# An antibody Fv against a DUF1493 family protein

A helical phenylalanine marked the centre of the site on this target, a DUF1493 family protein from Weeksellaceae. Aromatic side chains from both chains of the starting antibody Fv converged on it. Every structure and outcome described here was computed, so nothing said about binding has been measured.

Target sequence: MLHFKIINNPTEEDVILFFKQHGAYSDRDGIHTVLNTTDRDYLDLIEMFEEFFTIFNLIKNPEDFDVDKYFYEQTFSDFIKWLFCIKNKNLPVYPPITIAHMIEVVKRKEWFEPE

Starting Fv: VH: DVQLQESGPSLVKPSQTLSLTCSVTGDSLSSILWSWIRKFPGNRLEYMGYVLINDDTYYNPSLKSRISITRDTSKNQYYLDLNSVTTEDTATYYCANFPVDYWGQGTLVTVSA VL: DIVLTQSPATLSVTPGNSVSLSCRASQSVQQFLHWYQQKSHESPRLLIKYAKKRESGIPSRFRGRGRGTRFRLSINSVETEDFGMYFCQQFFGQPFTFGGGTKLEIK

The predicted pose of the binder on its target:
């Protein structure tokens, strides 16, 4: 049975430990590790964000957080380009959500958009 | 709106060619490709292939050279030919347009001696 | 071929309760995945396109989520009209493939 503990006075180390425990901390990149990447399992990513917002008590309804907002959204045009063998040259680059960004979210006690 | 209707024989003998017609009514200019899909007994669906508005085709490799999908824009129809059928080709055959928004009613084709 | 594995094969539910159906791809299909409903003696009906977009006329109790290899279709407060077969279909890799289906039935 999953048990969680709300952290009332979170520190930077609490945030880093959270992502280490989820296997989402890269020793190479440190706190600049990017979280919104396509090589992560998407449902696992959703669950990690929901747990993060629950443990750090940052959002009223953590399951309402829309992580899809921070990924390129595939369109009918993309499918047509693929179907006709047309390369998609200029895919949008979304702002990374880094562990550093999540540390700032905890410090400010509110979600704010990455830059 | 687009409406699709399959027509053709309901019984085909082994080794023969199964030939079906899909008649398309409505605004066909909204469709990019036209597909044939079949549902086997036991609820398994198989995407057989498609023809594009530029007449390029794609066929499922499981059907190899047995399958041909063609169209006649003057009649607003497209066709399935499946050669050398066996009892394993018994299925309900659907035509559909992409992005698979509309399906025909389906036609059951039985392959039996 | 990209294999789509749907689970559970059968899901028994009392109307009014909520359910979640799973579709797993053997490799990433990005968001090129559709969900279909098929009732007895009917043609498949498109419910969710591009993993999460409800087709016009589909009730809001249907919700799709997923990207890559794992996808979920949720039905909040199942109604009697919702019973039937549910299929996922990928259109990222040729040949396009369907999952084996989940039968949603009354408990």
């Amino acid at each position: 049975m999953l048990h969680f503990k709300i952290i009332n006075n979170p520190t930077e180390e609490d945030v880093i430990l959270f992502f280490k425990q989820h296997g989402a901390y890269s020793d190479r990149d440190g706190i600049h590790t990017v979280l919104n990447t396509t090589d992560r399992d998407y449902l696992d990513l959703i669950e990690m964000f929901e747990e993060f917002f629950t443990i750090f008590n940052l959002i009223k309804n953590p399951e309402d957080f829309d992580v899809d907002k921070y990924f390129y959204e595939q369109t009918f045009s993309d499918f047509i380009k693929w179907l006709f063998c047309i390369k998609n040259k200029n895919l949008p680059v979304y702002p990374p959500i880094t562990i550093a960004h999540m540390i700032e979210v905890v410090k400010r006690k509110e979600w704010f958009e990455p830059e | 709106d687009v409406q699709l209707q399959e027509s053709g024989p309901s019984l085909v003998k082994p080794s023969q060619t199964l030939s079906l017609t899909c008649s398309v009514t409505g605004d066909s200019l909204s469709s990019i490709l036209w597909s044939w899909i079949r549902k086997f007994p036991g609820n398994r669906l198989e995407y057989m292939g498609y023809v594009l508005i530029n007449d390029d085709t794609y066929y499922n490799p499981s059907l190899k050279s047995r399958i041909s999908i063609t169209r006649d824009t003057s009649k607003n129809q497209y066709y399935l030919d499946l050669n050398s059928v066996t009892t394993e080709d018994t299925a309900t055959y659907y035509c559909a347009n992409f992005p698979v928004d509309y399906w025909g009613q389906g036609t059951l084709v039985t392959v039996s001696a | 071929d990209i294999v789509l594995t749907q689970s559970p094969a059968t899901l028994s539910v009392t109307p009014g309760n909520s359910v979640s159906l799973s579709c797993r791809a053997s490799q990433s299909v990005q968001q090129f995945l559709h969900w279909y409903q098929q009732k007895s003696h009917e043609s498949p009906r498109l419910l969710i396109k591009y993993a999460k977009k409800r087709e016009s006329g589909i009730p809001s109790r249907f919700r799709g989520r997923g990207r890559g290899t794992r996808f979920r279709l949720s039905i909040n407060s199942v109604e009697t009209e919702d019973f039937g077969m549910y299929f996922c279909q990928q259109f990222f890799g040729q040949p396009f493939t369907f999952g084996g289906g989940t039968k949603l039935e009354i408990k």

Binder residues carry H: or L: for the heavy or light chain and are numbered sequentially along each. Target residues have no prefix.

The central phenylalanine, F79, shared a hydrophobic surface with F76, I80, W82, L83 and F84. Beside it ran a loop bearing E73, Q74 and T75, and beyond that lay acidic residues including D41, D44 and D68. Each variant was made from, and compared with, the best design at the time, here called the template.

## The polar loop and its neighbours

The first substitution, L:K53→S in CDR-L2, shortened a lysine that lay against E73. Predicted affinity was essentially unchanged, and the template stayed. Serine only grazed E73, which suggested that the lysine's contact had contributed little.

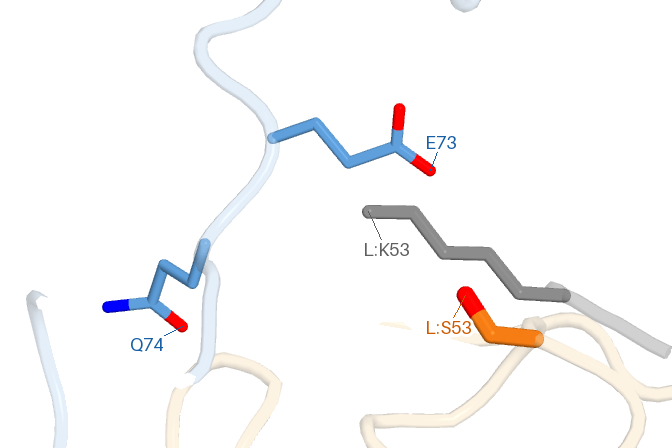
L:K53→S beside E73 and Q74, with the old side chain in gray, the new one in orange and target residues in blue. Dashes in these pictures mark polar contacts in a single prediction; the text counts only contacts that most of the models share.

H:I32→Q was paired with L:Q30→M. The CDR-H1 isoleucine had rested against F76 and I80, and the CDR-L1 glutamine had hydrogen-bonded to Q74. This variant underperformed in silico and could not be placed reliably on the target. A polar group facing a hydrophobic patch or the removal of a hydrogen-bonding amide could each have been responsible.

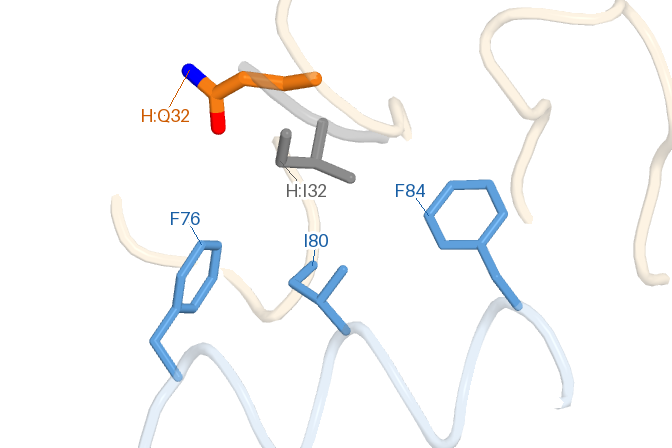
H:I32→Q near F76, I80 and F84, with the variant laid onto the template's pose.

L:K52→N replaced a CDR-L2 lysine that touched E73 and formed a salt bridge with D68. The modelled interaction became much stronger, and the variant became the template. Asparagine hydrogen-bonded to both D68 and E73, while L:Q31 gained a hydrogen bond to E73 and L:R67 a salt bridge with it. The short, neutral amide probably fitted these carboxylates better than the long lysine and left its neighbours room to join in.

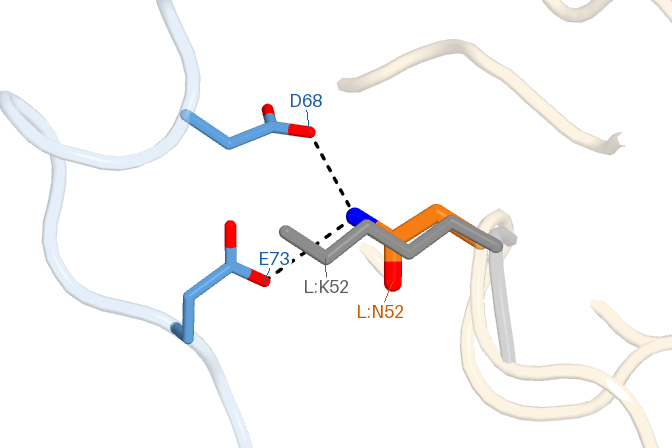
L:K52→N with D68 and E73.

## The hydrophobic helix

H:I53→F in CDR-H2 came together with L:F92→S in CDR-L3. The isoleucine had no lasting target contact, and the phenylalanine only brushed W82. By the model, the variant was more likely to bind, and both substitutions were carried forward. The backbone of L:S92 now hydrogen-bonded to W82, while H:F53 made no consistent contact. Elsewhere, L:R63 bonded to the E63 backbone and H:L52 left F84. A smaller side chain may have let CDR-L3 approach W82, although neither substitution was tested alone.

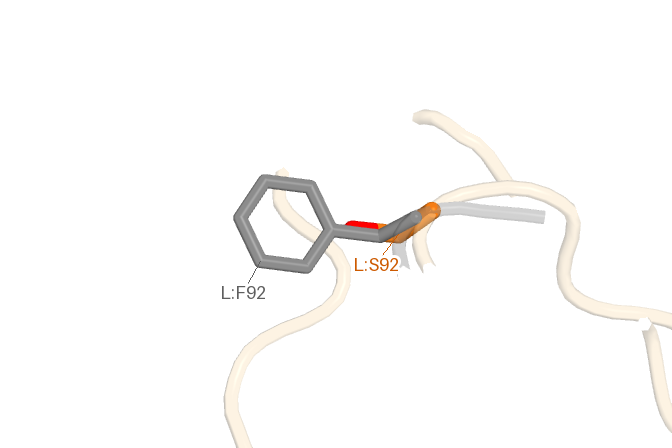
L:F92→S, with no target residue close enough to be drawn.

Another variant combined H:S30→F, at a position without a regular target contact, with H:P99→F, at a CDR-H3 proline nestled against F76 and F79. Predicted affinity fell sharply. Neither phenylalanine engaged the target, and the pose shifted, separating H:L33 from F79, L:K53 from E73 and L:R63 from E63. The proline may have supplied a compact shape that a large ring could not, but H:S30→F could also have contributed.

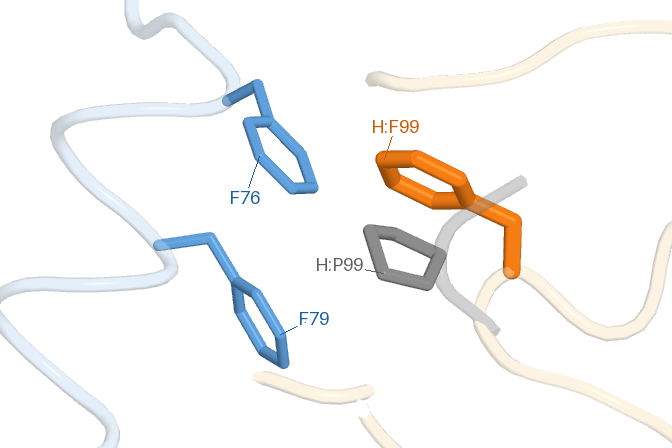
H:P99→F with F76 and F79.

L:F91→L exchanged a CDR-L3 ring in contact with F79 for a branched aliphatic side chain. The modelled interaction weakened. Leucine still reached F79, and H:L52 regained F84, but H:L33 lost its contact with F79. The broad face of phenylalanine probably fitted this central position better.

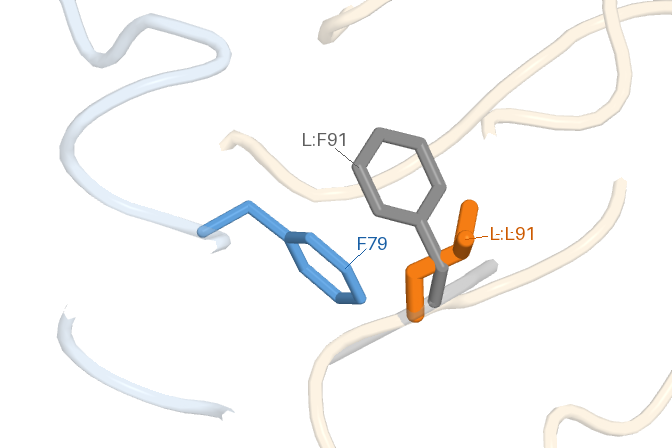
L:F91→L with F79.

H:Y50→F removed the hydroxyl from a tyrosine that skimmed L83, and H:P99→V replaced the proline against F76 and F79. Together they underperformed in silico. H:F50 remained marginal, valine touched only F76, and both L:Q31 and L:R67 lost their bonds to E73. The missing F79 contact again suggested a role for proline, though the effect of the hydroxyl could not be separated out.

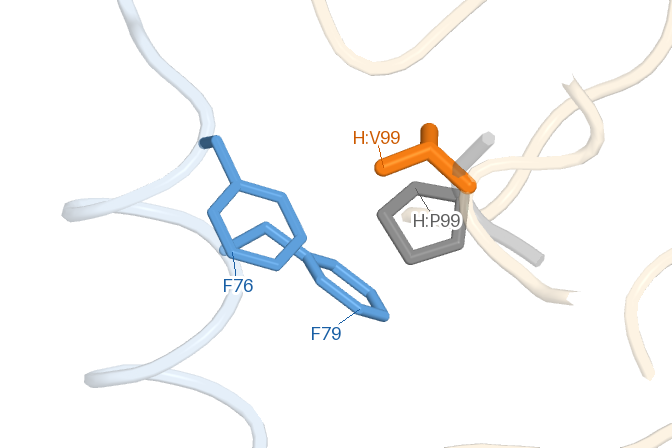
H:P99→V with F76 and F79.

## CDR-L2 along the loop

L:N52→D altered the asparagine that hydrogen-bonded to D68 and E73. The model judged this variant far less likely to bind and found no dependable pose for it. Aspartate is nearly the same size as asparagine, but it lacks the side-chain hydrogen-bond donor and carries a negative charge. Repulsion from the two target carboxylates was the likely cause.

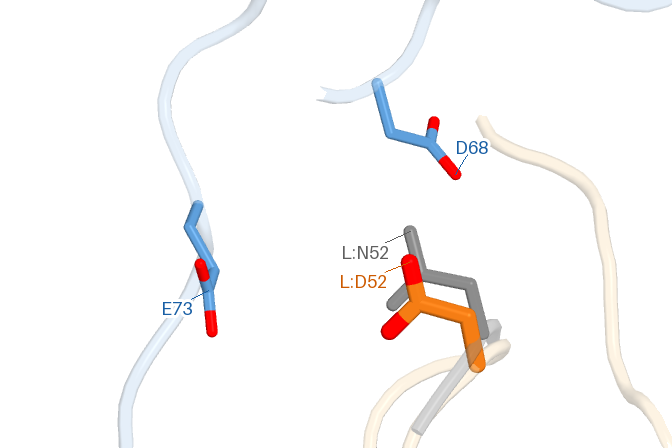
L:N52→D with D68 and E73.

With L:Y50→V, a smaller side chain replaced the tyrosine lying against T75 and F76. A large drop in predicted affinity followed. Valine kept both contacts and H:F98 picked up F76, but H:L33 lost F79 and L:Q94 lost W82. The tyrosine's bulk may have helped seat the whole Fv against the helix.

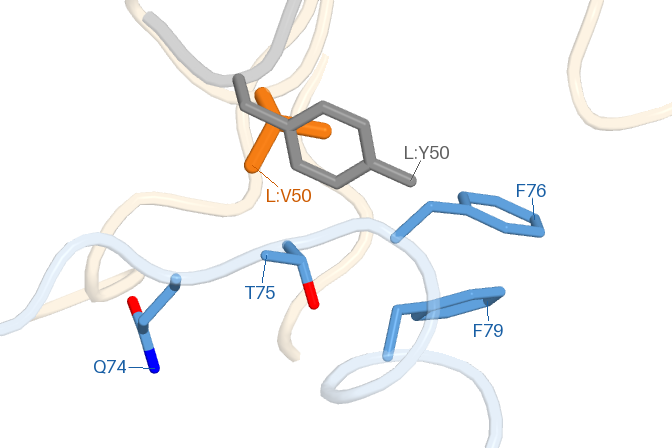
L:Y50→V with Q74, T75, F76 and F79.

## Around F79 and W82

H:I32→R and L:F91→V changed the isoleucine against F76 and I80 and the phenylalanine against F79. The variant underperformed badly in silico, and its position on the target was uncertain. Burying a charge against hydrophobic residues is usually costly, and valine offers much less surface than phenylalanine, so either could have done the damage.

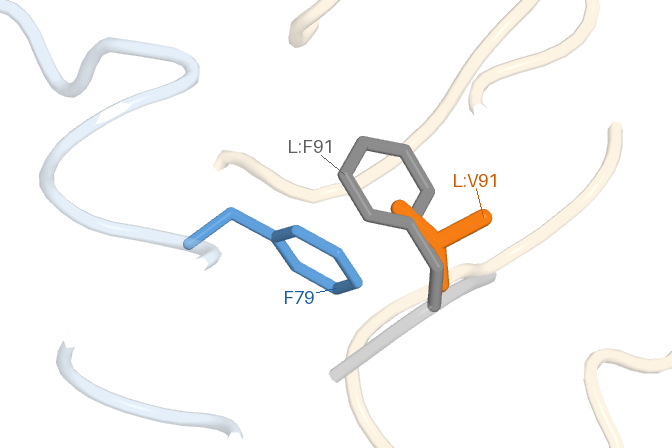
L:F91→V with F79.

The same positions, facing the same target residues, received H:I32→V and L:F91→M in another variant. Predicted affinity fell. Both new side chains kept their predecessors' partners and H:L52 touched F84, but L:R67 lost its salt bridge with E73. These contacts did not clearly explain the result, although it agreed with a preference for a ring at L:91.

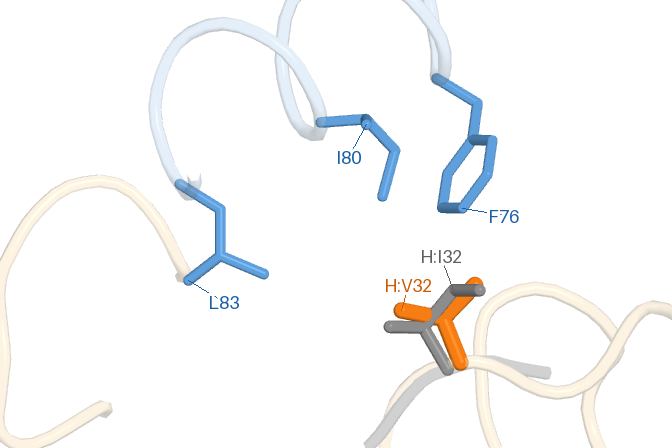
H:I32→V with F76, I80 and L83.

H:F98→I replaced a CDR-H3 ring that also lay against F79. By the model, binding was about as likely as before, and the template was retained. Isoleucine maintained the contact, so this side of F79 apparently had no need for an aromatic partner.

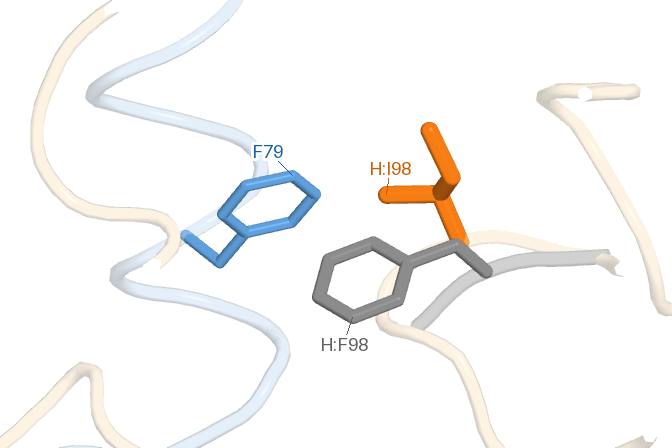
H:F98→I with F79.

L:Q30→D was combined with L:S92→Y. The glutamine had hydrogen-bonded to Q74, and the serine's backbone to W82. The modelled interaction got weaker. Both bonds disappeared, and the new residues made only glancing contact. L:Q31 also lost its bond to E73 and its backbone bond to Q74, and L:N52 let go of E73. A negative charge near the acidic loop and renewed bulk at L:92 were both plausible causes.

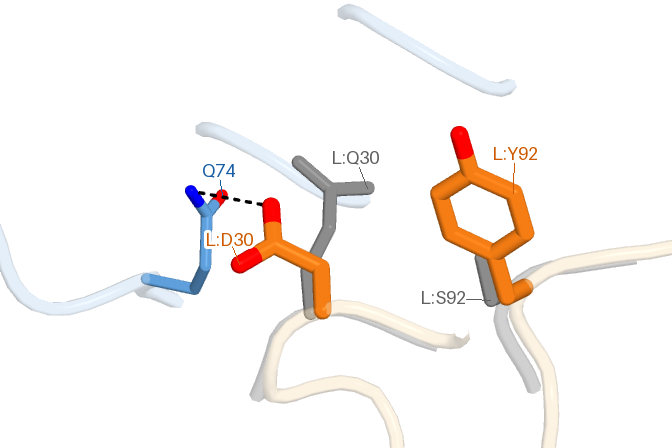
L:Q30→D and L:S92→Y, with Q74 drawn.

L:Q94→K put a positive charge on a CDR-L3 position that leaned against W82. Predicted affinity held steady, and the substitution was not adopted. Lysine touched W82 too, probably because both side chains offer a run of methylene groups to the indole ring.

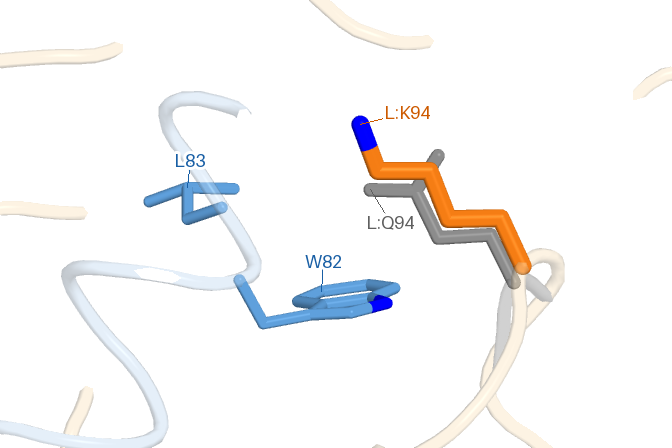
L:Q94→K with W82 and L83.

## Where the loop meets the helix

L:F32→M changed the CDR-L1 residue that contacted Q74, D78 and F79. This variant outperformed the template in silico and took its place. Methionine touched the same residues, so the contacts alone did not account for the gain. Its flexible side chain may have suited this partly polar junction better than a rigid ring.

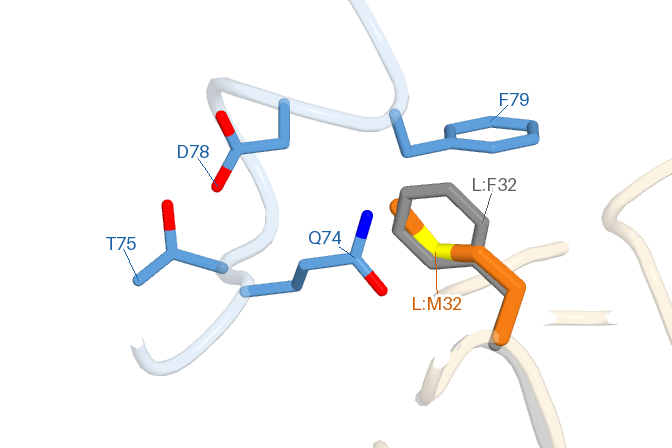
L:F32→M with Q74, T75, D78 and F79.

L:Q31→R replaced a glutamine that hydrogen-bonded to E73 and was closely tied to Q74, including the Q74 backbone. The modelled interaction became far weaker. Arginine kept its own backbone bond to Q74 and reached out to form a hydrogen bond with Y42 and a salt bridge with D68. However, the glutamine's bonds to E73 and the Q74 backbone were gone, L:N52 lost E73, and L:R67 lost a salt bridge with D68. The longer side chain appeared to compete with its neighbours and disrupt their network.

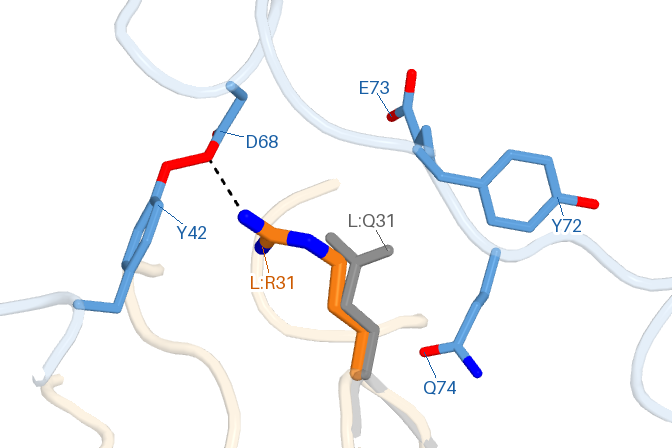
L:Q31→R with Y42, D68, Y72, E73 and Q74.

H:F98→S and L:Q30→T shortened the phenylalanine against F79 and the glutamine bonded to Q74. The variant performed about as well as the template in silico and was not carried forward. Serine had no lasting target contact, while threonine preserved a hydrogen bond to Q74. Unless the two effects cancelled, H:F98 contributed little and a smaller polar residue sufficed at L:30.

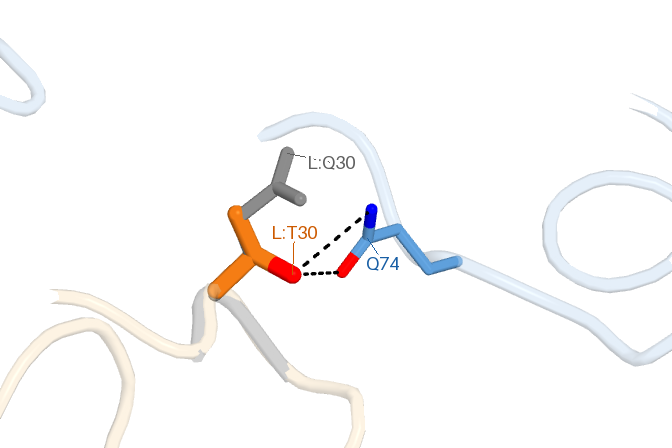
L:Q30→T with Q74.

L:Y50→G removed the side chain that lay against T75 and F76. By the model, the variant was much less likely to bind. Glycine made no sustained contact, H:L33 came away from F79, and both L:Q31 and L:N52 lost E73. As with valine, the losses spread beyond the substituted position, suggesting that the tyrosine supported contacts on both the helix and the loop.

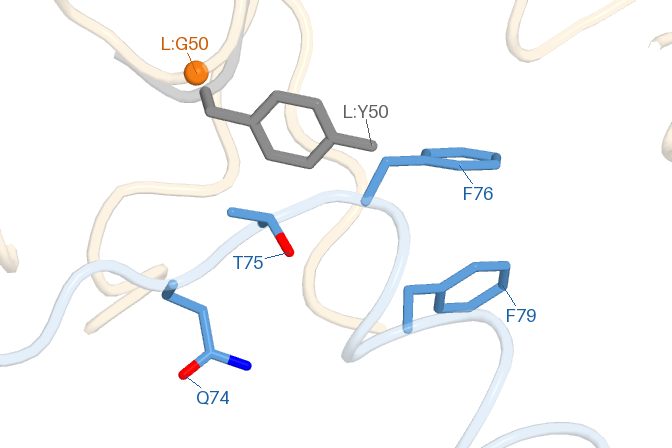
L:Y50→G with Q74, T75, F76 and F79.

## The interface as a whole

The best design carried L:K52→N, H:I53→F, L:F92→S and L:F32→M. Its predicted affinity was far above that of the starting Fv, and its interface was modelled with moderate confidence. In this model H:L52 and H:F53 both touched F84, although neither had done so consistently when H:F53 was introduced.

Best design: VH: DVQLQESGPSLVKPSQTLSLTCSVTGDSLSSILWSWIRKFPGNRLEYMGYVLFNDDTYYNPSLKSRISITRDTSKNQYYLDLNSVTTEDTATYYCANFPVDYWGQGTLVTVSA VL: DIVLTQSPATLSVTPGNSVSLSCRASQSVQQMLHWYQQKSHESPRLLIKYANKRESGIPSRFRGRGRGTRFRLSINSVETEDFGMYFCQQFSGQPFTFGGGTKLEIK

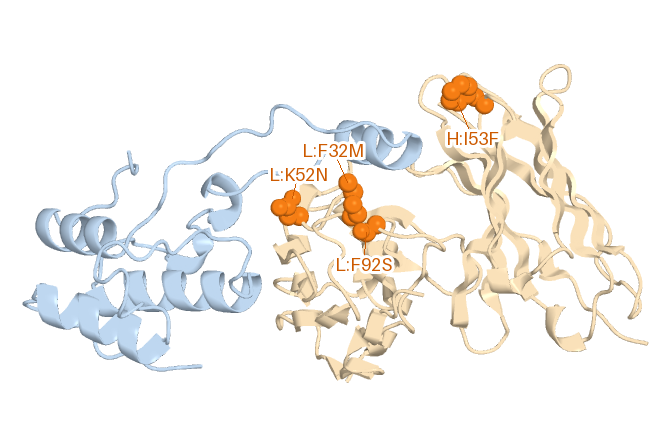
The whole complex, with the target in pale blue, the binder in pale orange and side chains that differ from the start as orange spheres.

On the hydrophobic surface around F76 and F79, the predictions favored tyrosine at L:50 and phenylalanine at L:91 over smaller or non-aromatic replacements. Methionine was preferred to phenylalanine at L:32. Paired substitutions gave less direct support for isoleucine at H:32, proline at H:99 and serine at L:92, whose backbone bonded to W82. L:53, L:94 and H:98 tolerated the changes tried.

Along D68, E73 and Q74, the predictions favored neutral hydrogen-bonding side chains: asparagine at L:52, glutamine at L:31, and glutamine or probably threonine at L:30. Light-chain framework arginines formed salt bridges with D41, D44, E47, E50 and D68, but they were never varied, so their contribution remained untested.

The predictions argued most strongly against shrinking L:Y50, placing an acid at L:52 or putting arginine at L:31, and more tentatively against polar or charged residues at H:32. Despite its acidic surface, this target was best matched in the models by well-placed amides at the loop, alongside close hydrophobic contact with the helix.